Binder design against crossover junction endodeoxyribonuclease RuvC from the Patescibacteria group

Target sequence: MRNEKTTILGIDPGYGRLGYAILKKTPKKEELLEYSCIENPAGRKYHEKISTITQKIEEIIKKFRPSVLAIEKIYFNKNQKTALQVAEVKGIIIHLALKNKMKIIEYTPLQVKIATCGYGKASKNQMIKMVNLLTDLKKTPKHDDTYDAIALCLTCAARNEHLWTKYSI

Starting minibinder sequence: MTKEEVVMSFIYHFRSEGYRPEAMKKLIKENLKKDDEDDEIIKEVINSRDDLSDEEKEEMLKTIREFLSD

This is the structural model for those sequences.
């Protein structure tokens, strides 16, 4: 297990904007192969937005052949309209990943903060600083959604789940 | 990040499969100094961890001190 090469697709699901990242893990290093956002133009109809996301995710999977999908677990508190649209996108992405025989791992925002920063009370800005430090990014991501996707990849690659309870506070 | 948070972040990453010494060296050097006050903070945070063996604590302390010394 520890000596295997693994390619991780990290996705911060979104309806108008979706962050993604591809991380290749080998025994000696982690290499960030690509990171960006899928953005839908303003004024595009709902089903056209879904079609665009689906097609682009399929292209990413075909290009990089990831074996693991690391995706954010969604909790809905206030904005139910946006949350439903995001849940529909997440369901499509999970379906595409399963069709391509990928393992699905879901993480909460707290788990991602612990895995990137080493403590659960980390701010978003502290997480972004740690992502920049850990990955030596050549181009600064334009959107926080891309940082969230990279952080999901790092969370998956770290394989430190047994420590998370001890670092949650 | 407070100095305590920097040390906690180091401890977590030092134990990870993705440990990156150069990234951790930068984190340590940017946030901590080679002086007695910071050395006490480093020792306090490391020694407070009940999930670390004495060997792990000594290795981490040595590593941070080496980073600060260049």
């Amino acid at each position: 297990m520890r000596n295997e090469k693994t390619t991780i697709l990290g996705i911060d699901p979104g309806y108008g904007r979706l962050g993604y990242a591809i991380l290749k893990k080998t025994p000696k290093k982690e290499e960030l192969l690509e990171y960006s956002c899928i953005e839908n133009p303003a004024g595009r109809k709902y089903h056209e937005k879904i079609s665009t996301i689906t097609q682009k995710i399929e292209e990413i999977i075909k290009k990089f052949r990831p074996s693991v999908l690391a995706i954010e677990k969604i909790y809905f508190n206030k904005n139910q309209k946006t949350a439903l649209q995001v849940a529909e996108v997440k369901g499509i992405i999970i379906h595409l990943a399963l069709k391509n025989k990928m393992k699905i791992i879901e993480y909460t925002p707290l788990q991602v903060k612990i895995a990137t920063c080493g403590y659960g009370k980390a701010s978003k800005n502290q997480m972004i600083k740690m992502v920049n430090l850990l990955t030596d990014l050549k181009k600064t991501p334009k959107h926080d959604d891309t940082y969230d996707a990279i952080a999901l990849c790092l969370t998956c690659a770290a394989r430190n789940e047994h420590l998370w309870t001890k670092y949650s506070i | 990040m407070t100095k305590e948070e920097v040390v906690m972040s180091f401890i977590y990453h030092f134990r990870s499969e993705g440990y990156r010494p150069e990234a951790m060296k930068k984190l340590i050097k940017e946030n901590l100094k080679k002086d007695d006050e910071d050395d006490e903070i480093i020792k306090e945070v490391i020694n407070s961890r009940d999930d670390l063996s004495d060997e792990e604590k000594e290795e981490m302390l040595k590593t941070i001190r080496e980073f600060l010394s260049d």

All structures and binding outcomes here come from computation, not from measurement.

Step 1. The binder takes H13→N + E17→H. H13 hydrogen-bonds to the backbone of target T116 and packs against T116 and L134, while E17 forms salt bridges with target R2, K25 and R159. The pair is predicted to weaken binding, so the starting design remains the reference. No reliable bound arrangement emerges, leaving it unclear whether lost charge, lost packing or both are responsible.

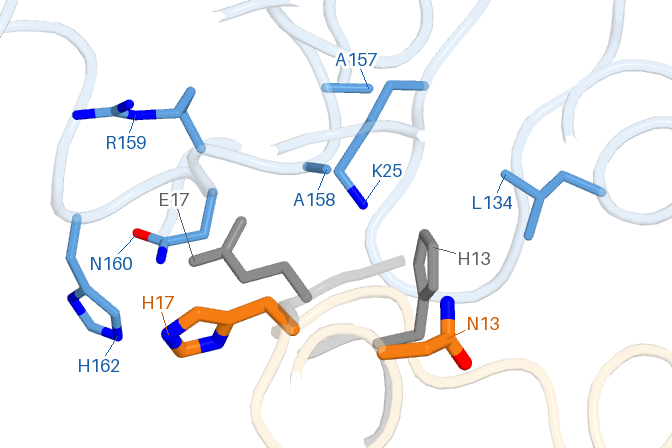
Binder changes E17→H and H13→N near target K25, L134 and R159, with old side chains in gray, new ones in orange and target residues in blue. Throughout, dashed lines are the polar contacts of just the one model drawn; the text counts only contacts that most of the models share.

Step 2. Next come E5→D + S16→Q + G18→T. In the binder's first helix, E5 rests on target Y119 and hydrogen-bonds to Q126; loop residues S16 and G18 only graze the target. Predicted affinity rises, and this becomes the reference. Q16 bonds to the backbone of target R159, and T18 lies against K28, K29 and E30. These additions plausibly outweigh D5's loss of the Q126 bond and several contacts lost by binder Y12.

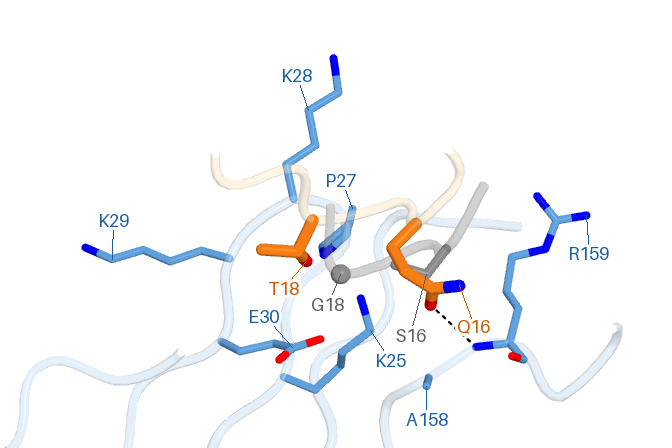
G18→T and S16→Q beside target K28, K29, E30, A158 and R159.

Step 3. D5→Q replaces a binder aspartate that packs against target Y119. The change is expected to help and is carried forward. Q5 keeps that packing and restores the hydrogen bond to target Q126, probably because it is longer by one carbon.

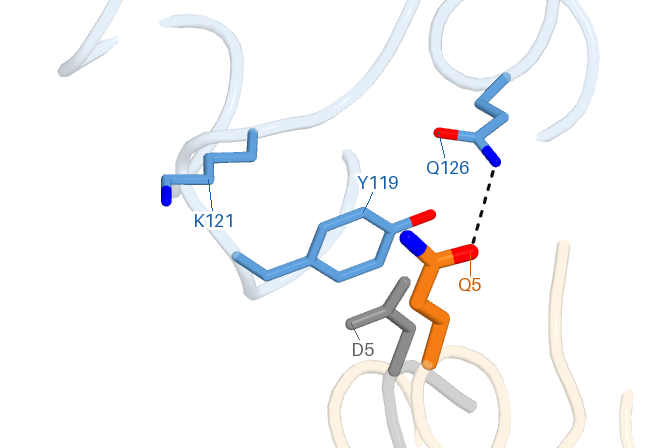
D5→Q with target Y119, K121 and Q126.

Step 4. This step combines H13→Y + T18→S + K26→L. Binder H13 touches target T116 and L134, T18 contacts K25 and K28 through E30, and K26, in the second helix, leans on L133. Predicted affinity falls sharply, and the reference stands. The model cannot place this binder with confidence, so contacts offer no explanation.

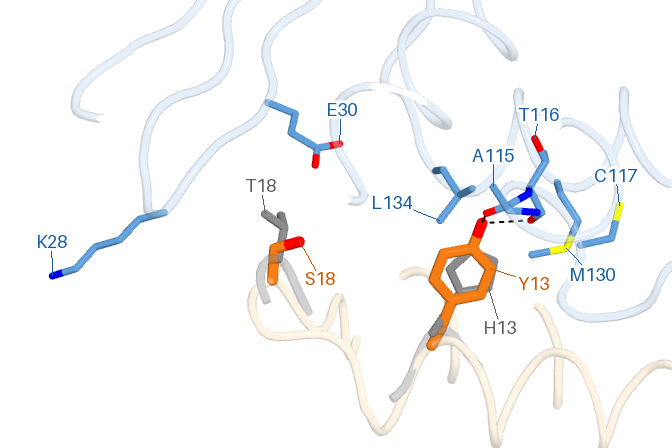
H13→Y and T18→S near target K28, E30, T116 and L134.

Step 5. In E17→P + D51→E, binder E17 has a salt bridge to target K25 and touches P27, while D51 has no lasting contact. Together they are predicted to strengthen binding, and both enter the reference. P17 packs against target R159, and E51 reaches K166 and hydrogen-bonds to Y167. Proline may stiffen the loop and glutamate may supply reach, but their contributions cannot be separated.

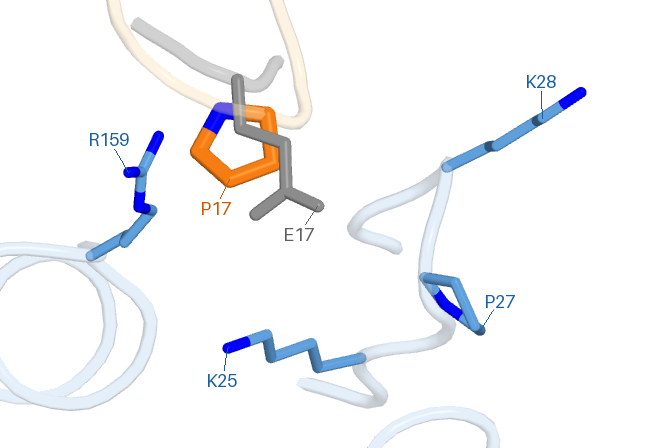
E17→P among target K25, P27, K28 and R159.

Step 6. The changes are H13→Y + R20→K. Binder H13 bonds to the target's T116 backbone, R20 forms a salt bridge with E30, and both touch L134. This is expected to hurt badly and is dropped. Y13 adds a bond to the target's A115 backbone and packing on T116 and M130, while K20 bonds to the L134 backbone but loses the salt bridge. That loss could matter, though this step cannot assign blame.

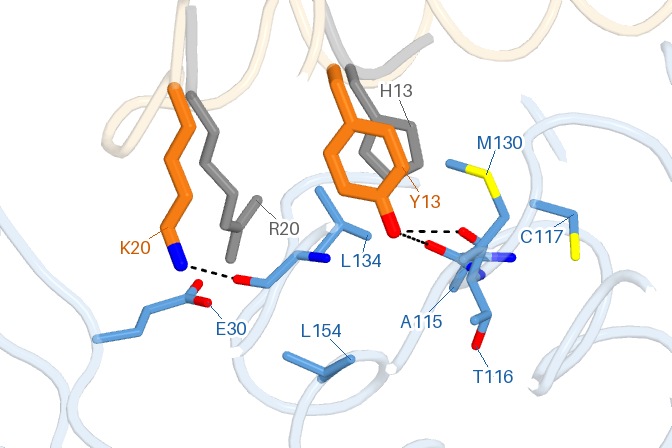
H13→Y and R20→K with target E30, A115, T116, M130 and L134.

Step 7. T18→S removes a methyl group from a binder residue that lies along target K28, K29 and E30 and hydrogen-bonds to E30. Predicted affinity is essentially unchanged, so the reference keeps threonine. S18 retains only the E30 contacts, suggesting that packing on the lysines adds little.

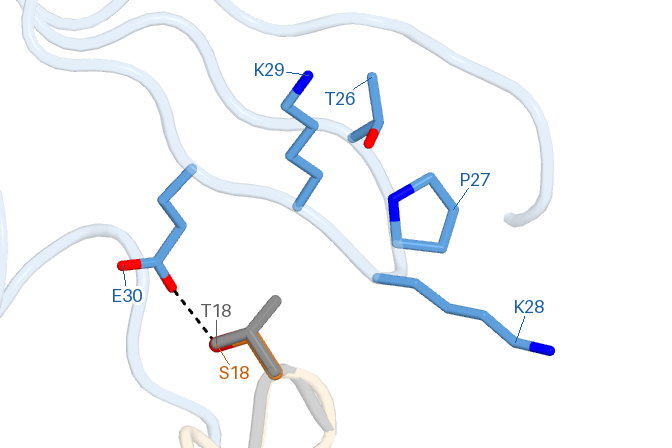
T18→S beside target K28, K29 and E30.

Step 8. The binder receives Y12→F + A23→Y + E51→Y. Y12 packs against target I114, A115, G118 and Y167 and hydrogen-bonds to N160; A23 touches L133; E51 contacts K166 and Y167. The combination is predicted to weaken binding greatly and is set aside. F12, lacking the hydroxyl, keeps only A115 and G118, and Y51 makes no stable contact. Y23 gains target L134 and D136, but binder R20 loses E30 and L134, perhaps through crowding. Any of these losses could contribute.

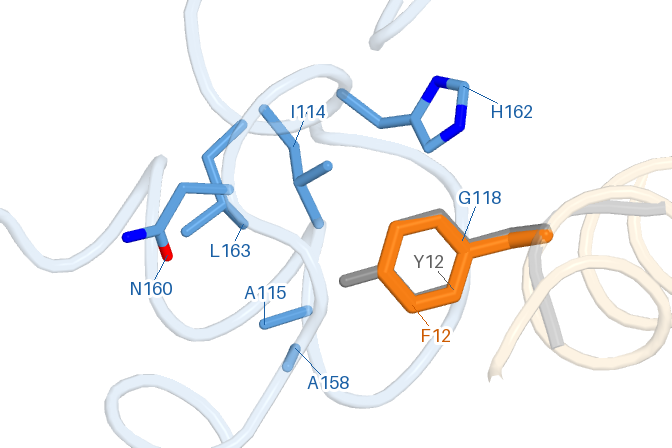
Y12→F near target I114, A115, G118 and N160.

Step 9. H13→Y is now made alone, replacing the binder histidine that contacts the target's T116 backbone and L134. Predicted affinity drops steeply, and the reference holds. Y13 again adds contacts with target A115, T116 and M130, while binder Q16 loses A158 and E51 loses its bond to Y167. The larger ring may shift the binder unfavorably in this sequence, and it could account for much of steps 4 and 6.

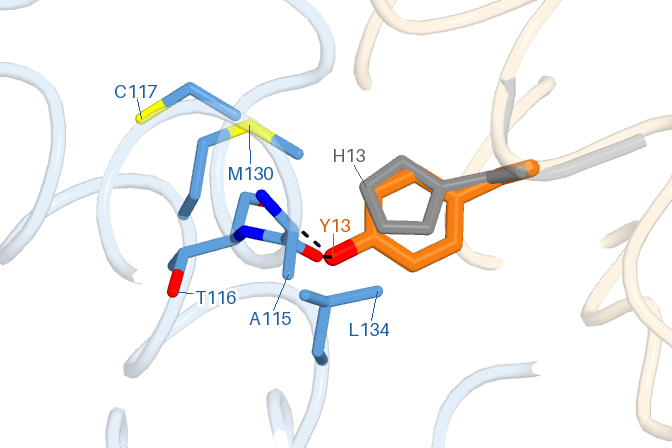
H13→Y against target A115, T116, M130 and L134.

Step 10. M8→E + R20→K alters binder M8, which packs on target Y167 from the first helix, and R20, which contacts E30 and L134. The pair is expected to hurt and is not kept. K20 preserves the salt bridge, but E8 only brushes target G118 and Y119. Binder Y12 also loses Y167, and Q16 loses A158 and R159, so a looser fit around the helix's end is a possible cause.

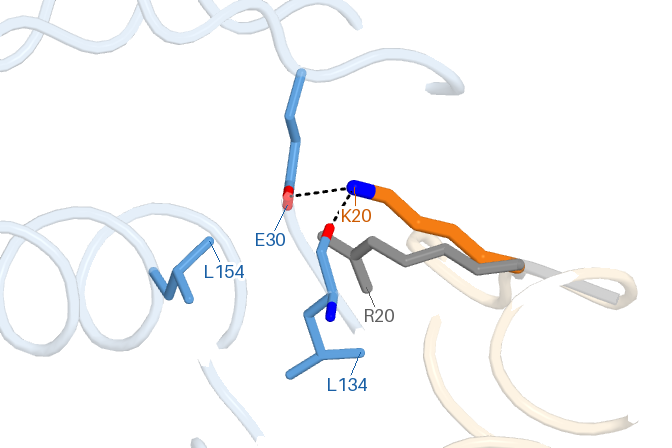
R20→K with target E30, L134 and L154.

Step 11. With M1→Q + L27→A, the binder replaces M1, which lies against target Y119, Q126 and M130, and L27, which meets L133. Binding is predicted to weaken severely, leaving the reference in place. No dependable complex is modelled. Both changes remove hydrophobic surface, a plausible cause, though neither is tested alone.

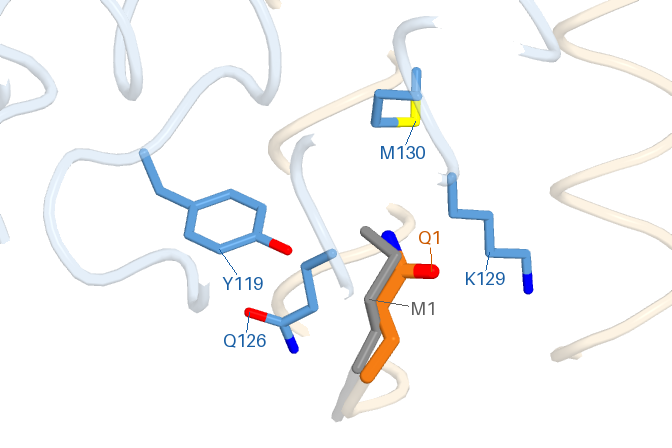
M1→Q near target Y119, Q126 and M130.

Step 12. K26→L by itself changes a binder lysine that packs against target L133. Predicted affinity falls, so lysine stays. L26 touches the same residue, and the contacts do not explain the decline.

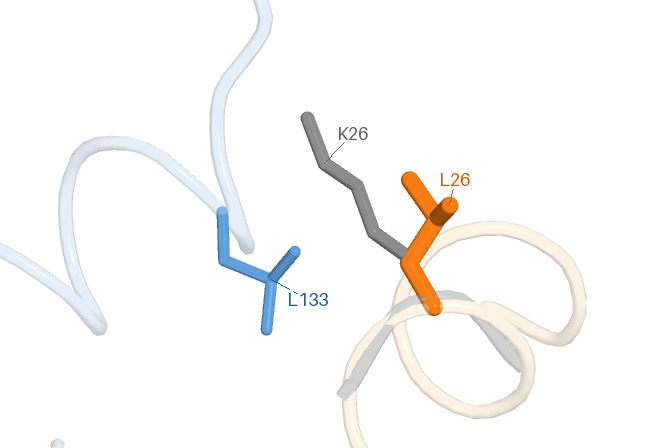
K26→L next to target L133.

Step 13. P17→A + R49→Y changes two binder loop residues: P17 rests on target R159, and R49 bonds to the K166 backbone. The pair is expected to make little difference, and the reference is retained. A17 just skims target P27 and K28, while Y49 packs against W164. Gains and losses may cancel, or neither position may matter much.

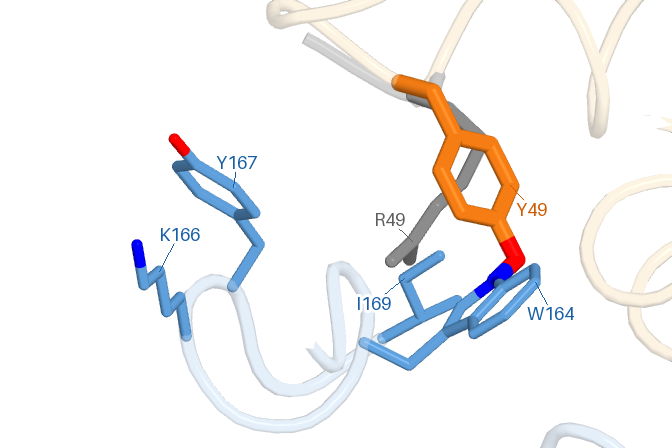
R49→Y near target W164, K166 and Y167.

Step 14. R20→K alone replaces the binder arginine that pairs with target E30 and touches L134. Predicted affinity holds about level, and arginine stays. K20 keeps both contacts, so either positive side chain seems adequate. This points toward H13→Y in step 6 and M8→E in step 10 as the likelier burdens.

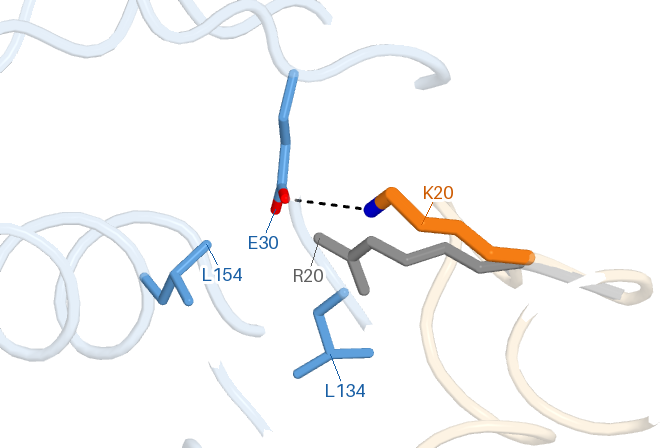
R20→K beside target E30 and L134.

Step 15. Q16→S restores the binder's original serine in place of a glutamine that packs on target A158 and bonds to the R159 backbone. This is predicted to weaken binding and is discarded. S16 hardly reaches target A158 and N160, and binder P17 loses R159. Glutamine's length probably helps anchor this loop.

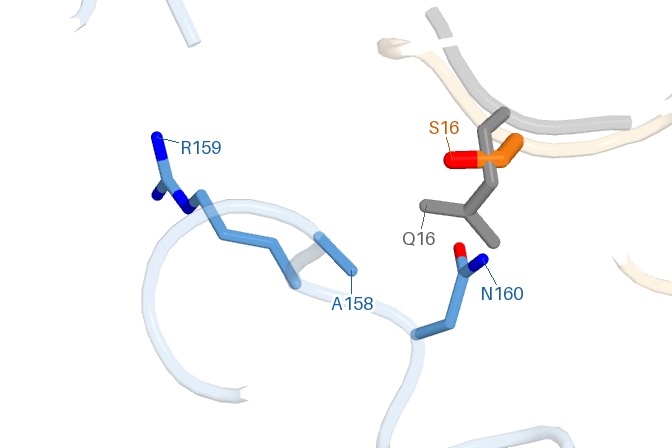
Q16→S with target A158, R159 and N160.

Step 16. M8→E + H13→Y changes binder M8, which touches target Y167, and H13, which contacts the T116 backbone and L134. Predicted affinity rises, making this the reference. E8 and binder S9 now pack against target Y119, while Y13 keeps the T116 bond and covers T116, M130 and L134. Binder Y12 gains contacts with A115 and H162, and several contacts with K166 and Y167 disappear. Since H13→Y alone is predicted to hurt greatly, E8 may let the helix settle where tyrosine fits, although the contacts do not establish this.

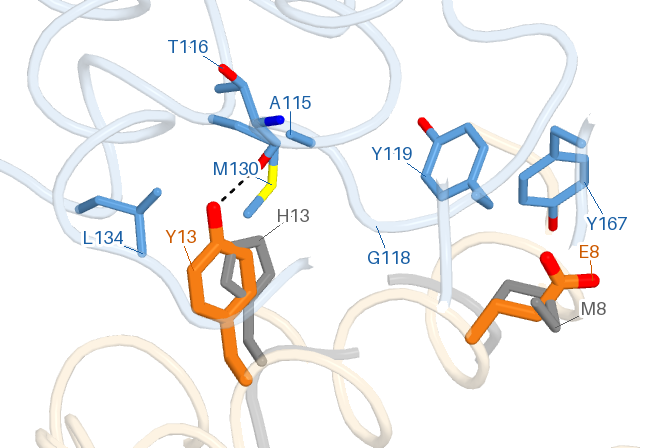
H13→Y and M8→E with target T116, Y119, M130, L134 and Y167.

The best design overall comes from step 16. It carries E5→Q + M8→E + H13→Y + S16→Q + E17→P + G18→T + D51→E, has a confidently modelled interface, and is predicted to bind far more strongly than the start.

Final sequence: MTKEQVVESFIYYFRQPTYRPEAMKKLIKENLKKDDEDDEIIKEVINSRDELSDEEKEEMLKTIREFLSD

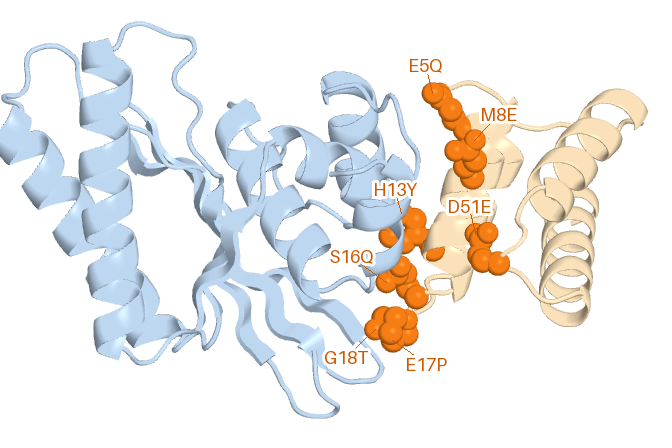
The whole final complex, with the target in pale blue, the binder in pale orange and side chains that differ from the start as orange spheres.

The predictions favor a binder whose first helix lies along target A115 through Y119. Binder position 5 prefers glutamine to aspartate, apparently to reach target Q126, and S9 and Y12 offer hydroxyl-bearing side chains near the target backbone. Positions 8 and 13 are best chosen together: E8 with Y13 is favored over M8 with H13.

In the following loop, the predictions favor a long polar side chain at binder position 16, reaching target A158 and R159. Position 18 accepts threonine or serine, and position 20 accepts arginine or lysine opposite target E30. M1 and L27 supply hydrophobic packing near target Y119 and L133 and are worth keeping, as is Y12, though all three are tested only alongside other changes.

The predictions argue against serine at binder position 16, leucine at 26, and tyrosine at 13 while methionine remains at 8. Extra contacts alone are no assurance of higher predicted affinity on this surface.